# Shaping a minibinder against RimM

The starting design is a helical minibinder of 63 residues, set against the ribosome maturation factor RimM from Gammaproteobacteria. All structures and outcomes here are computed, and none comes from an experiment.

Target sequence: MSTATLDLVNIGRITALYGVKGWLKIHSYTENADDVFAYNPWWLKTAHGVKQVEVDEARPHGKGFVAHIKGIDDREQAALFTSVDIAVERHLLPELDEGEYYWNQLEGLAVITTFGDSPQRLGRVIKLMETGANDVIVVGPDDQSIDQRERLIPYVPGQFVLAVDLTAGEMRVDWDPEF

Starting design: RERWRRIYRALALEYLSAAEEIRREGDEDSRRQYRNAVEAALYFAKFSGDEELLEEAEELYYQ

The predicted pose of the binder on its target:
């Protein structure tokens, strides 16, 4: 099956090299960080295209994880994969309840507030922050936003986040743009 | 926008409570969540108009 027909979902990112034997530091986007290793194979979104790989060993390391990709046994080979997204096919993921999204589905969405008389663009979702309470959406400005401010908006569907439209690439919020 | 200032005060308190809970549990692996909670608390405290709450968040953020 070609990558053009695959429905891939980012579940993590390779952030750095670890040691000289081909190991890599991994940041997981999944709610349970161990879940990133339950899905095999991984698809790596590299500058040269999407490459399928198999993880043969992984373990916790500090706040994150380290992993070894089968067949990648030295630092020079492993260096080709730093700073790339890790994806899996969507059908391997558990179904989400209505209104639930993986974080990577939210990143990059245009953030539109409907506070007041007309919609206003606040910018785009830059990232999310895990806090132990409600996650926080970091919204950064873009060329079309009303100002150049960064905003933190709690991800609370039904209160501050009114709708997510992945097809249109938009997130609608109830947020006073003065704040 | 007095209503929104009250919302921000409530949010700042919520994230400070989350930060305190993480610190009380003593989990070293939750240090990123702690920093994120404190950062969120600081952000919302700045817009709340509550100077005491802002001072509390700043103390945690810069320690």
């Amino acid at each position: 099956m070609s990558t053009a027909t695959l429905d891939l979902v980012n579940i993590g990112r390779i952030t750095a090299l670890y040691g000289v034997k081909g190991w890599l530091k991994i940041h997981s986007y999944t709610e349970n960080a161990d879940d990133v290793f339950a899905y095999n194979p991984w698809w790596l979104k590299t500058a040269h295209g999407v490459k399928q790989v198999e993880v043969d060993e992984a373990r916790p390391h500090g706040k994150g994880f380290v992993a070894h990709i089968k067949g990648i046994d030295d630092r020079e080979q492993a260096a080709l994969f730093t700073s790339v997204d890790i994806a899996v096919e969507r059908h391997l993921l558990p179904e989400l309840d209505e209104g639930e999204y993986y974080w990577n589905q939210l990143e990059g969405l245009a953030v539109i507030t409907t506070f007041g008389d007309s919609p206003q663009r606040l910018g785009r979702v830059i990232k999310l922050m895990e806090t132990g309470a409600n996650d926080v959406i970091v919204v950064g400005p873009d060329d079309q936003s009303i100002d150049q401010r960064e905003r933190l908006i709690p991800y609370v569907p039904g209160q501050f986040v009114l709708a997510v439209d992945l097809t249109a690439g938009e997130m609608r919020v109830d947020w006073d743009p003065e704040f | 926008r007095e209503r929104w200032r009250r919302i921000y005060r409530a949010l700042a308190l919520e994230y400070l409570s989350a930060a305190e809970e993480i610190r009380r549990e003593g989990d070293e692996d939750s240090r990123r969540q702690y920093r994120n909670a404190v950062e969120a608390a600081l952000y919302f405290a700045k817009f709340s108009g509550d100077e005491e709450l802002l001072e509390e968040a700043e103390e945690l953020y810069y320690q």

The binder's first helix lays W4, I7, Y8 and L11 on a largely hydrophobic target surface that includes P154, F160, W175 and F179. Its second helix runs from the target's M129, E130 and T131 across L152 to F179. Each step makes one or two swaps in the template, the best design so far. A swap always names a binder residue.

## 1. What do A40N and Y43F do?

The variant is predicted to bind much more weakly and has no reliable pose. In the template, A40 grazes the target's V136 and L152, while Y43 lies on R151 and L152 and hydrogen-bonds to the backbone of L152 and F179. Asparagine may crowd a greasy spot, and phenylalanine lacks the hydroxyl, so either could be responsible.

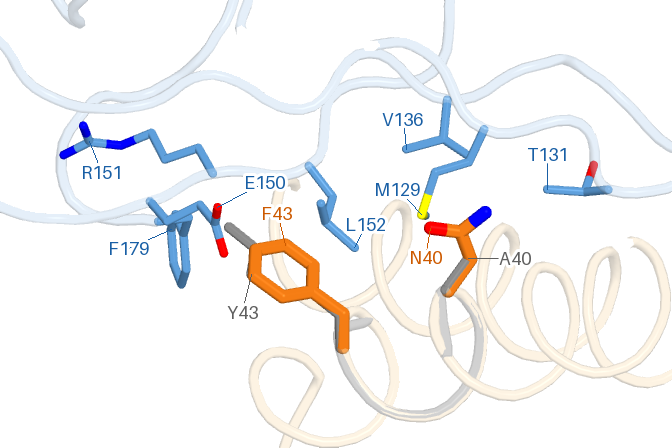
An overlay shows A40N and Y43F near target V136, R151, L152 and F179, with old side chains gray, new ones orange and target residues blue. Dashes in these pictures mark polar contacts in a single prediction; only those that persist from model to model count as bonds in the text.

## 2. How do Q33L and A37F fare?

Together they are predicted to be very harmful, leaving the binder's position uncertain. Q33 hydrogen-bonds to the target's E130, which leucine cannot do. A37 rests against the target's T131, where a phenyl ring may not fit.

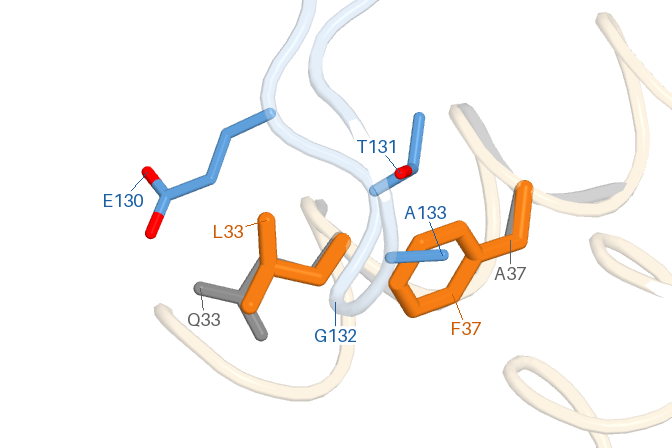
Q33L and A37F are overlaid beside target E130 and T131.

## 3. What about Q33S with R35Y?

This pair is predicted to be harmless, with no clear gain, so the template stays. Serine gives up the bond to the target's E130 and touches T131 instead, which suggests that bond is dispensable. Position 35 makes no lasting target contact with either side chain.

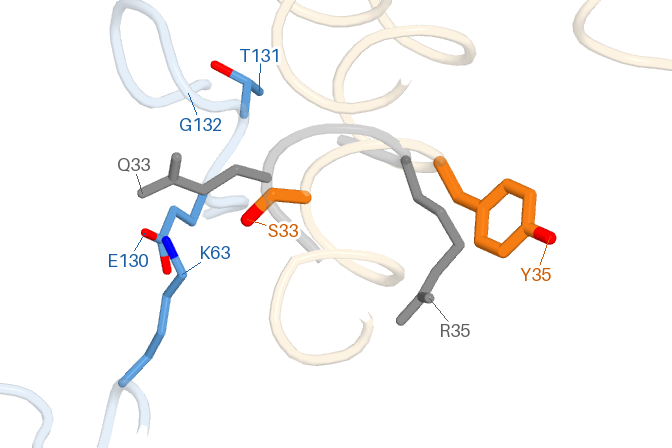
Q33S and R35Y appear with target K63, E130 and T131.

## 4. What follows from Y8P and A40Q?

Binding is predicted to be far weaker, and no dependable pose emerges. Proline removes a ring that lies on the target's W175 and F179, and it tends to break helices. Glutamine adds polar bulk beside target V136 and L152. Either could explain the loss.

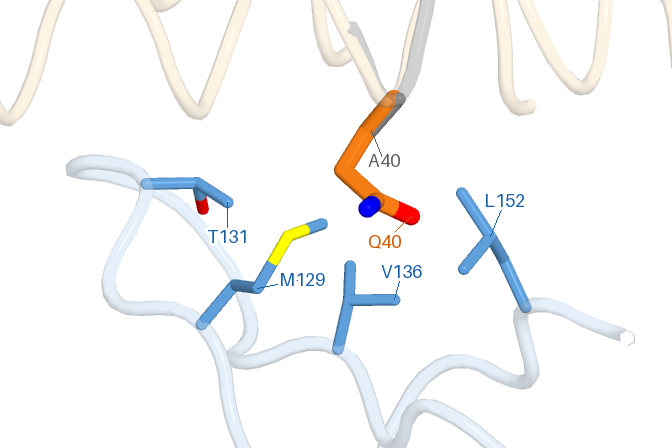
An overlay places A40Q near target V136 and L152.

## 5. How does the design respond to I22L and E55R?

It is predicted to bind more tightly and becomes the template. Residue 22 only brushes the target's T131 and G132, before and after, and residue 55, on the third helix, has no steady target contact. Binder Q33 now packs on T131, while binder D29 approaches the like-charged target E130. These shifts do not clearly explain the gain.

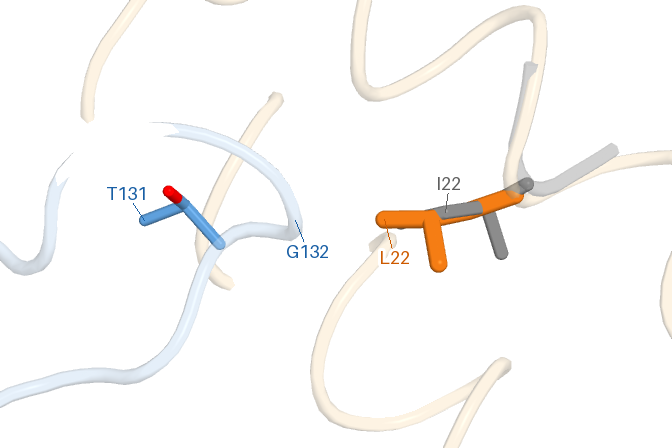
I22L is overlaid next to target T131 and G132.

## 6. What comes of A37T and F44K?

The swaps are predicted to be strongly harmful, and the pose becomes unreliable. F44 nestles among the target's L152, P154 and W175, probably a poor home for a charge. Threonine also adds a branch where A37 meets target T131.

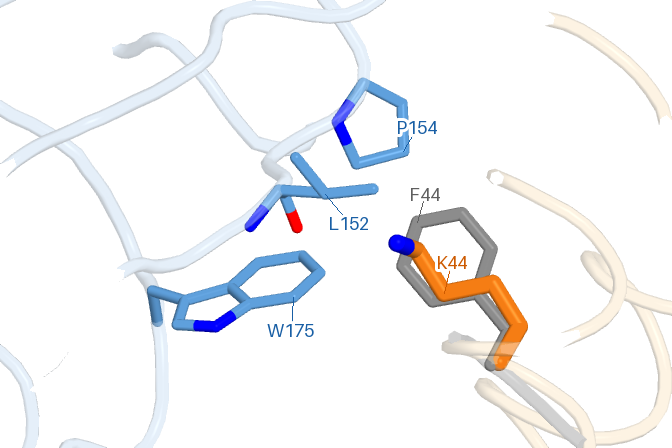
F44K is overlaid among target L152, P154 and W175.

## 7. What happens with L11R and Q33H?

The variant is predicted to bind far more weakly. Arginine keeps leucine's contact with the target's P154 and reaches F160, while histidine stays on E130 and T131, trading a bond to the G132 backbone for one to E130. Charge on a hydrophobic patch may be the cost, though neither swap is tested alone.

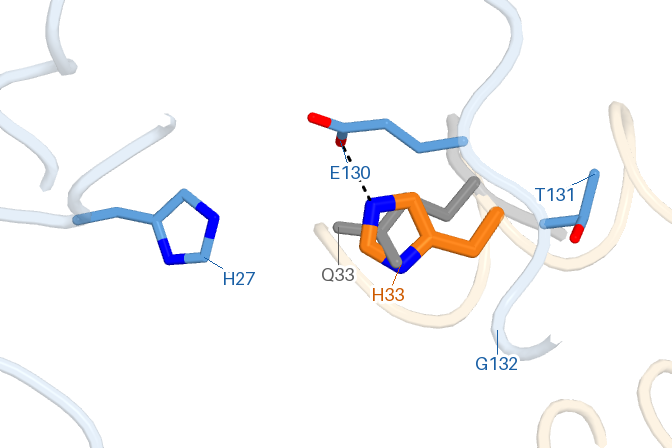
Q33H is shown with target E130, T131 and G132.

## 8. Where do R32Y and F44H lead?

They lead to much weaker predicted binding. Tyrosine loses R32's salt bridge to the target's E130, though it also removes a charge near the like-charged R13. Histidine leaves target P154 and bonds to the L152 backbone, while binder Y43 loses its own bond there. The missing bridge and the more polar ring are both plausible causes.

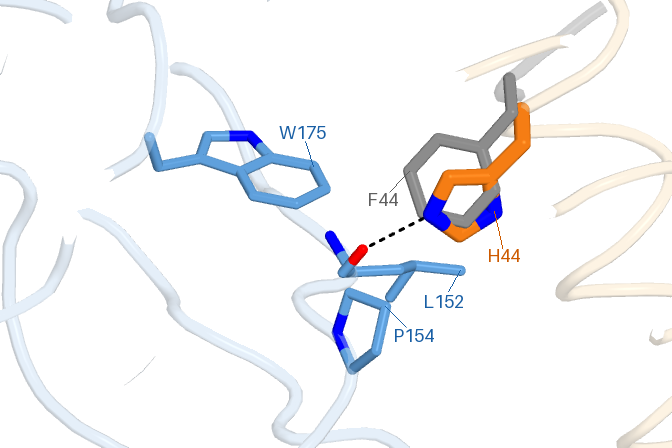
F44H appears with target L152, P154 and W175.

## 9. What does R5N do by itself?

It is predicted to be harmful. Both side chains merely skim the target's F179, so contacts offer no explanation. Asparagine's lower preference for helices might unsettle the first helix.

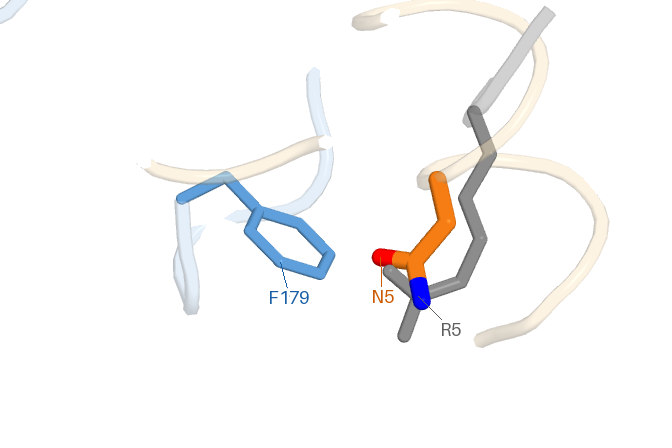
R5N is shown beside target F179.

## 10. What is the effect of E14K?

This charge reversal is predicted to be harmless, and the template is unchanged. Glutamate only grazes the target's A133 and N134 in the template. Lysine packs on A133 and hydrogen-bonds to N134 without clear benefit, so the sign of the charge seems to matter little here.

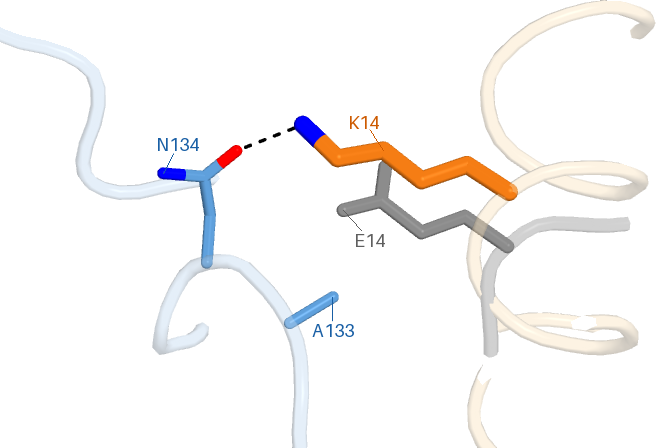
E14K is drawn with target A133 and N134.

## 11. How does Y43L fare?

The design is predicted to bind more weakly. Leucine still touches the target's L152 but loses R151 and the backbone bonds to L152 and F179. Binder W4 also slips off F179. Tyrosine's reach and hydroxyl apparently supply something that a smaller hydrophobic side chain cannot.

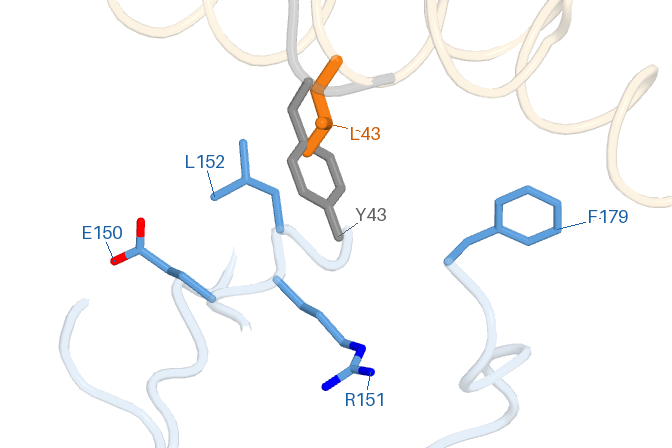
Y43L appears with target R151, L152 and F179.

## 12. And what of E14Y?

This swap is predicted to be harmful. Tyrosine packs on the target's A133 and N134 and hydrogen-bonds to N134, but neighbouring binder Y15 loses its contact with A133. The ring may compete with Y15 in a way that flexible lysine does not.

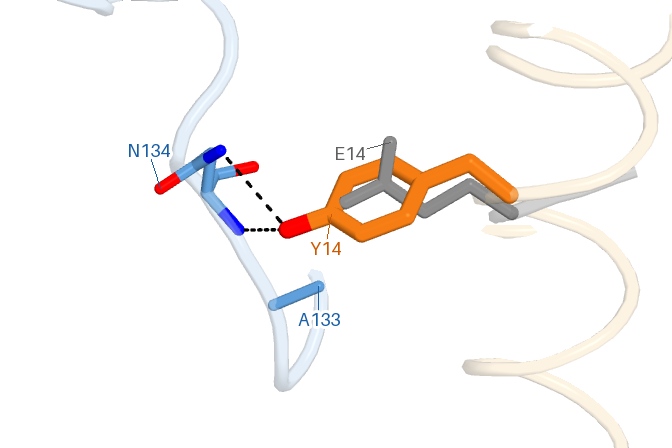
E14Y is shown against target A133 and N134.

## 13. What do I7K and A37V bring?

They bring far weaker predicted binding. Lysine abandons I7's packing on the target's F160. Valine still meets target T131, but binder Y15 comes away from A133. Lost hydrophobic contact, crowding at position 37, or both may be at work.

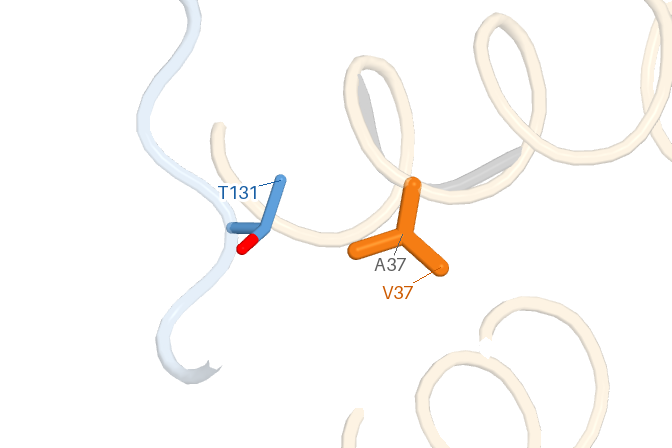
A37V is drawn beside target T131.

## 14. What happens with E39M?

On its own it is predicted to be very harmful, with no trustworthy pose. E39 packs on the target's M129, which methionine might seem to suit, so the contact does not explain the result. Glutamate's charge may help define the edge of the binding face.

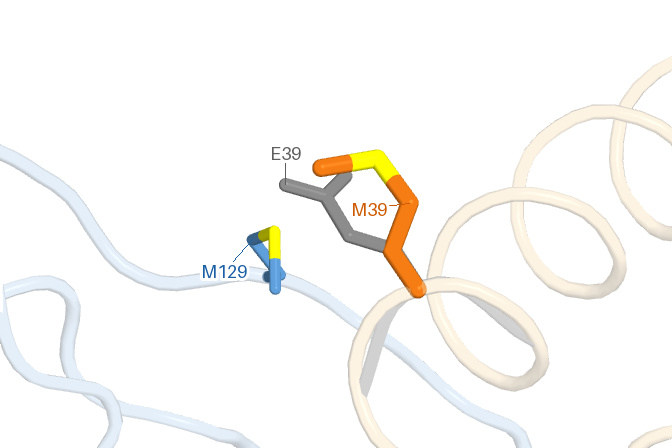
E39M is overlaid next to target M129.

## 15. What does D29E do?

It is predicted to be harmless but no better, and is not kept. The longer acid stays on the target's T15, touches H27 and forms a salt bridge with R13. It also remains near the negative target E130, which may offset any gain.

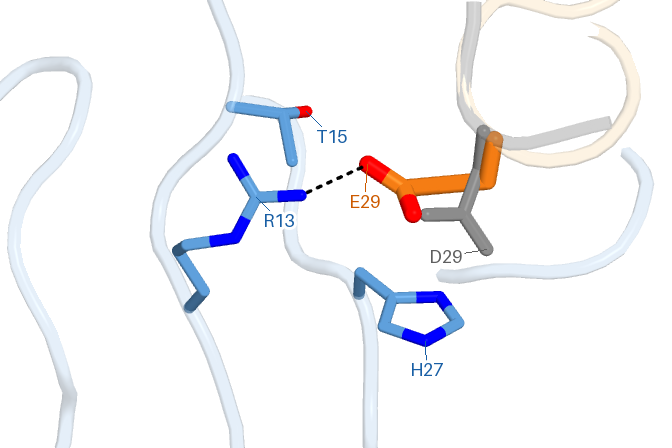
An overlay shows D29E with target R13, T15 and H27.

## 16. What if D29E comes with E56M?

Predicted binding is about the same, and the template stands. This time E29 is still near the target's E130 but lacks both the R13 bridge and the T15 contact, suggesting that they are loosely held. Position 56, on the third helix, forms no steady target contact either way.

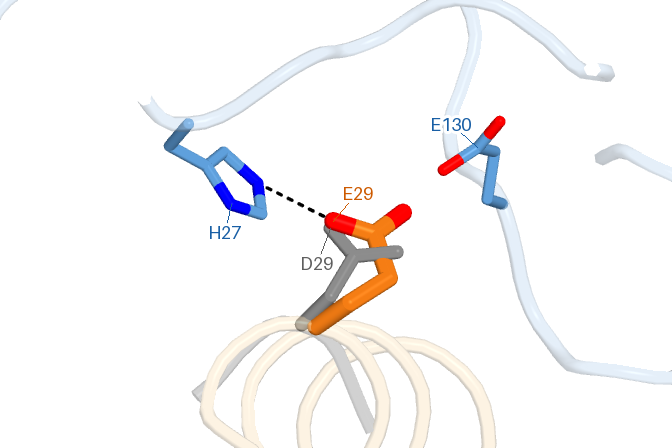
D29E is overlaid near target H27 and E130.

## 17. What is the result of Y8F?

The swap is predicted to be helpful and is carried forward. Phenylalanine keeps the packing on the target's W175 and F179 while dropping the hydrogen bond to W175. The ring seems to be what counts, and the hydroxyl may cost more to strip of water than its bond repays.

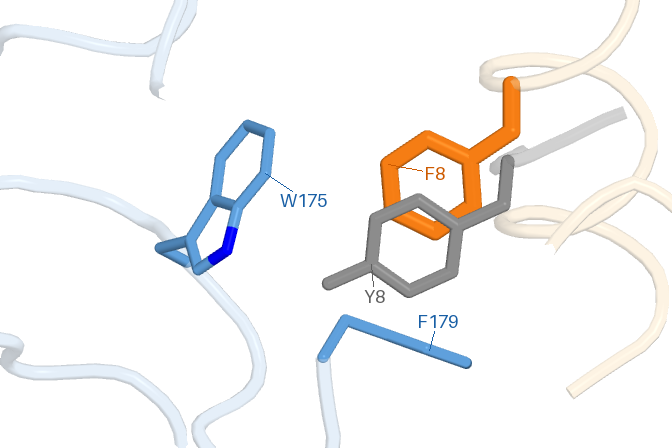
Y8F appears with target W175 and F179.

## 18. How do R1S and F47L fare?

The variant is predicted to bind more tightly and becomes the template. Serine gives up a salt bridge to the target's D176, and leucine takes over the contact with F179. Binder W4 gains packing on target D174, while Y43 loses its bond to the F179 backbone. Smaller side chains may let this end settle better, but neither can be credited alone.

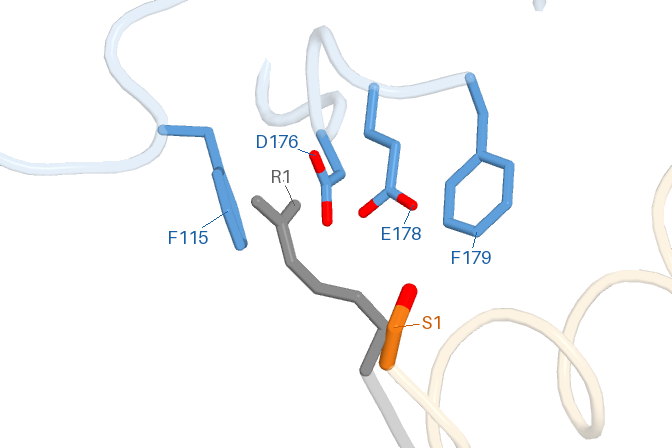
R1S is shown with target F115, D176 and F179.

## What does RimM want from a binder?

The best design carries R1S, Y8F, I22L, F47L and E55R. It is predicted to bind far more tightly than the starting design, in a confidently modelled pose.

Final design: SERWRRIFRALALEYLSAAEELRREGDEDSRRQYRNAVEAALYFAKLSGDEELLREAEELYYQ

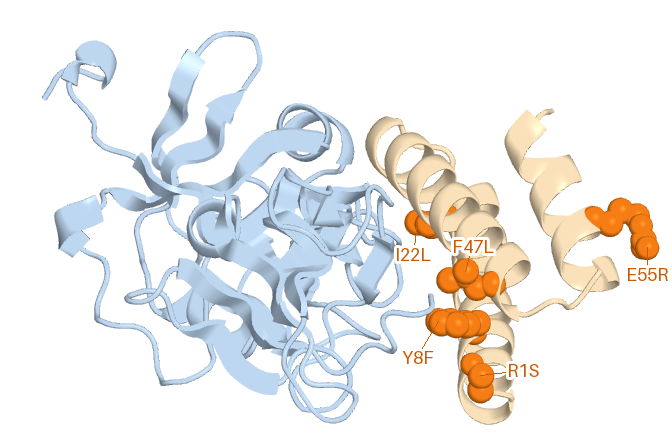
The final complex shows the target in pale blue, the binder in pale orange and the changed side chains as orange spheres.

The predictions favor a hydrophobic face against the target's L152, P154, F160, W175 and F179, supplied by binder W4, I7, F8, L11, F44 and L47. They prefer phenylalanine to tyrosine at position 8, but tyrosine to leucine at 43, where it bonds to the target's L152 backbone.

Along the target's M129 to N134 stretch, the favored design keeps Y15, N36 and E39, with small alanines at 37 and 40. Salt bridges line the rim, joining binder E25, D29 and R32 to target K25, R13 and E130 respectively.

The predictions argue against charged or polar side chains at 7, 11 and 44 and larger ones at 37 and 40, although that evidence comes entirely from paired swaps. R5N, E14Y, Y43L and E39M are each predicted to be harmful alone. An added hydrogen bond or salt bridge does not by itself promise tighter predicted binding.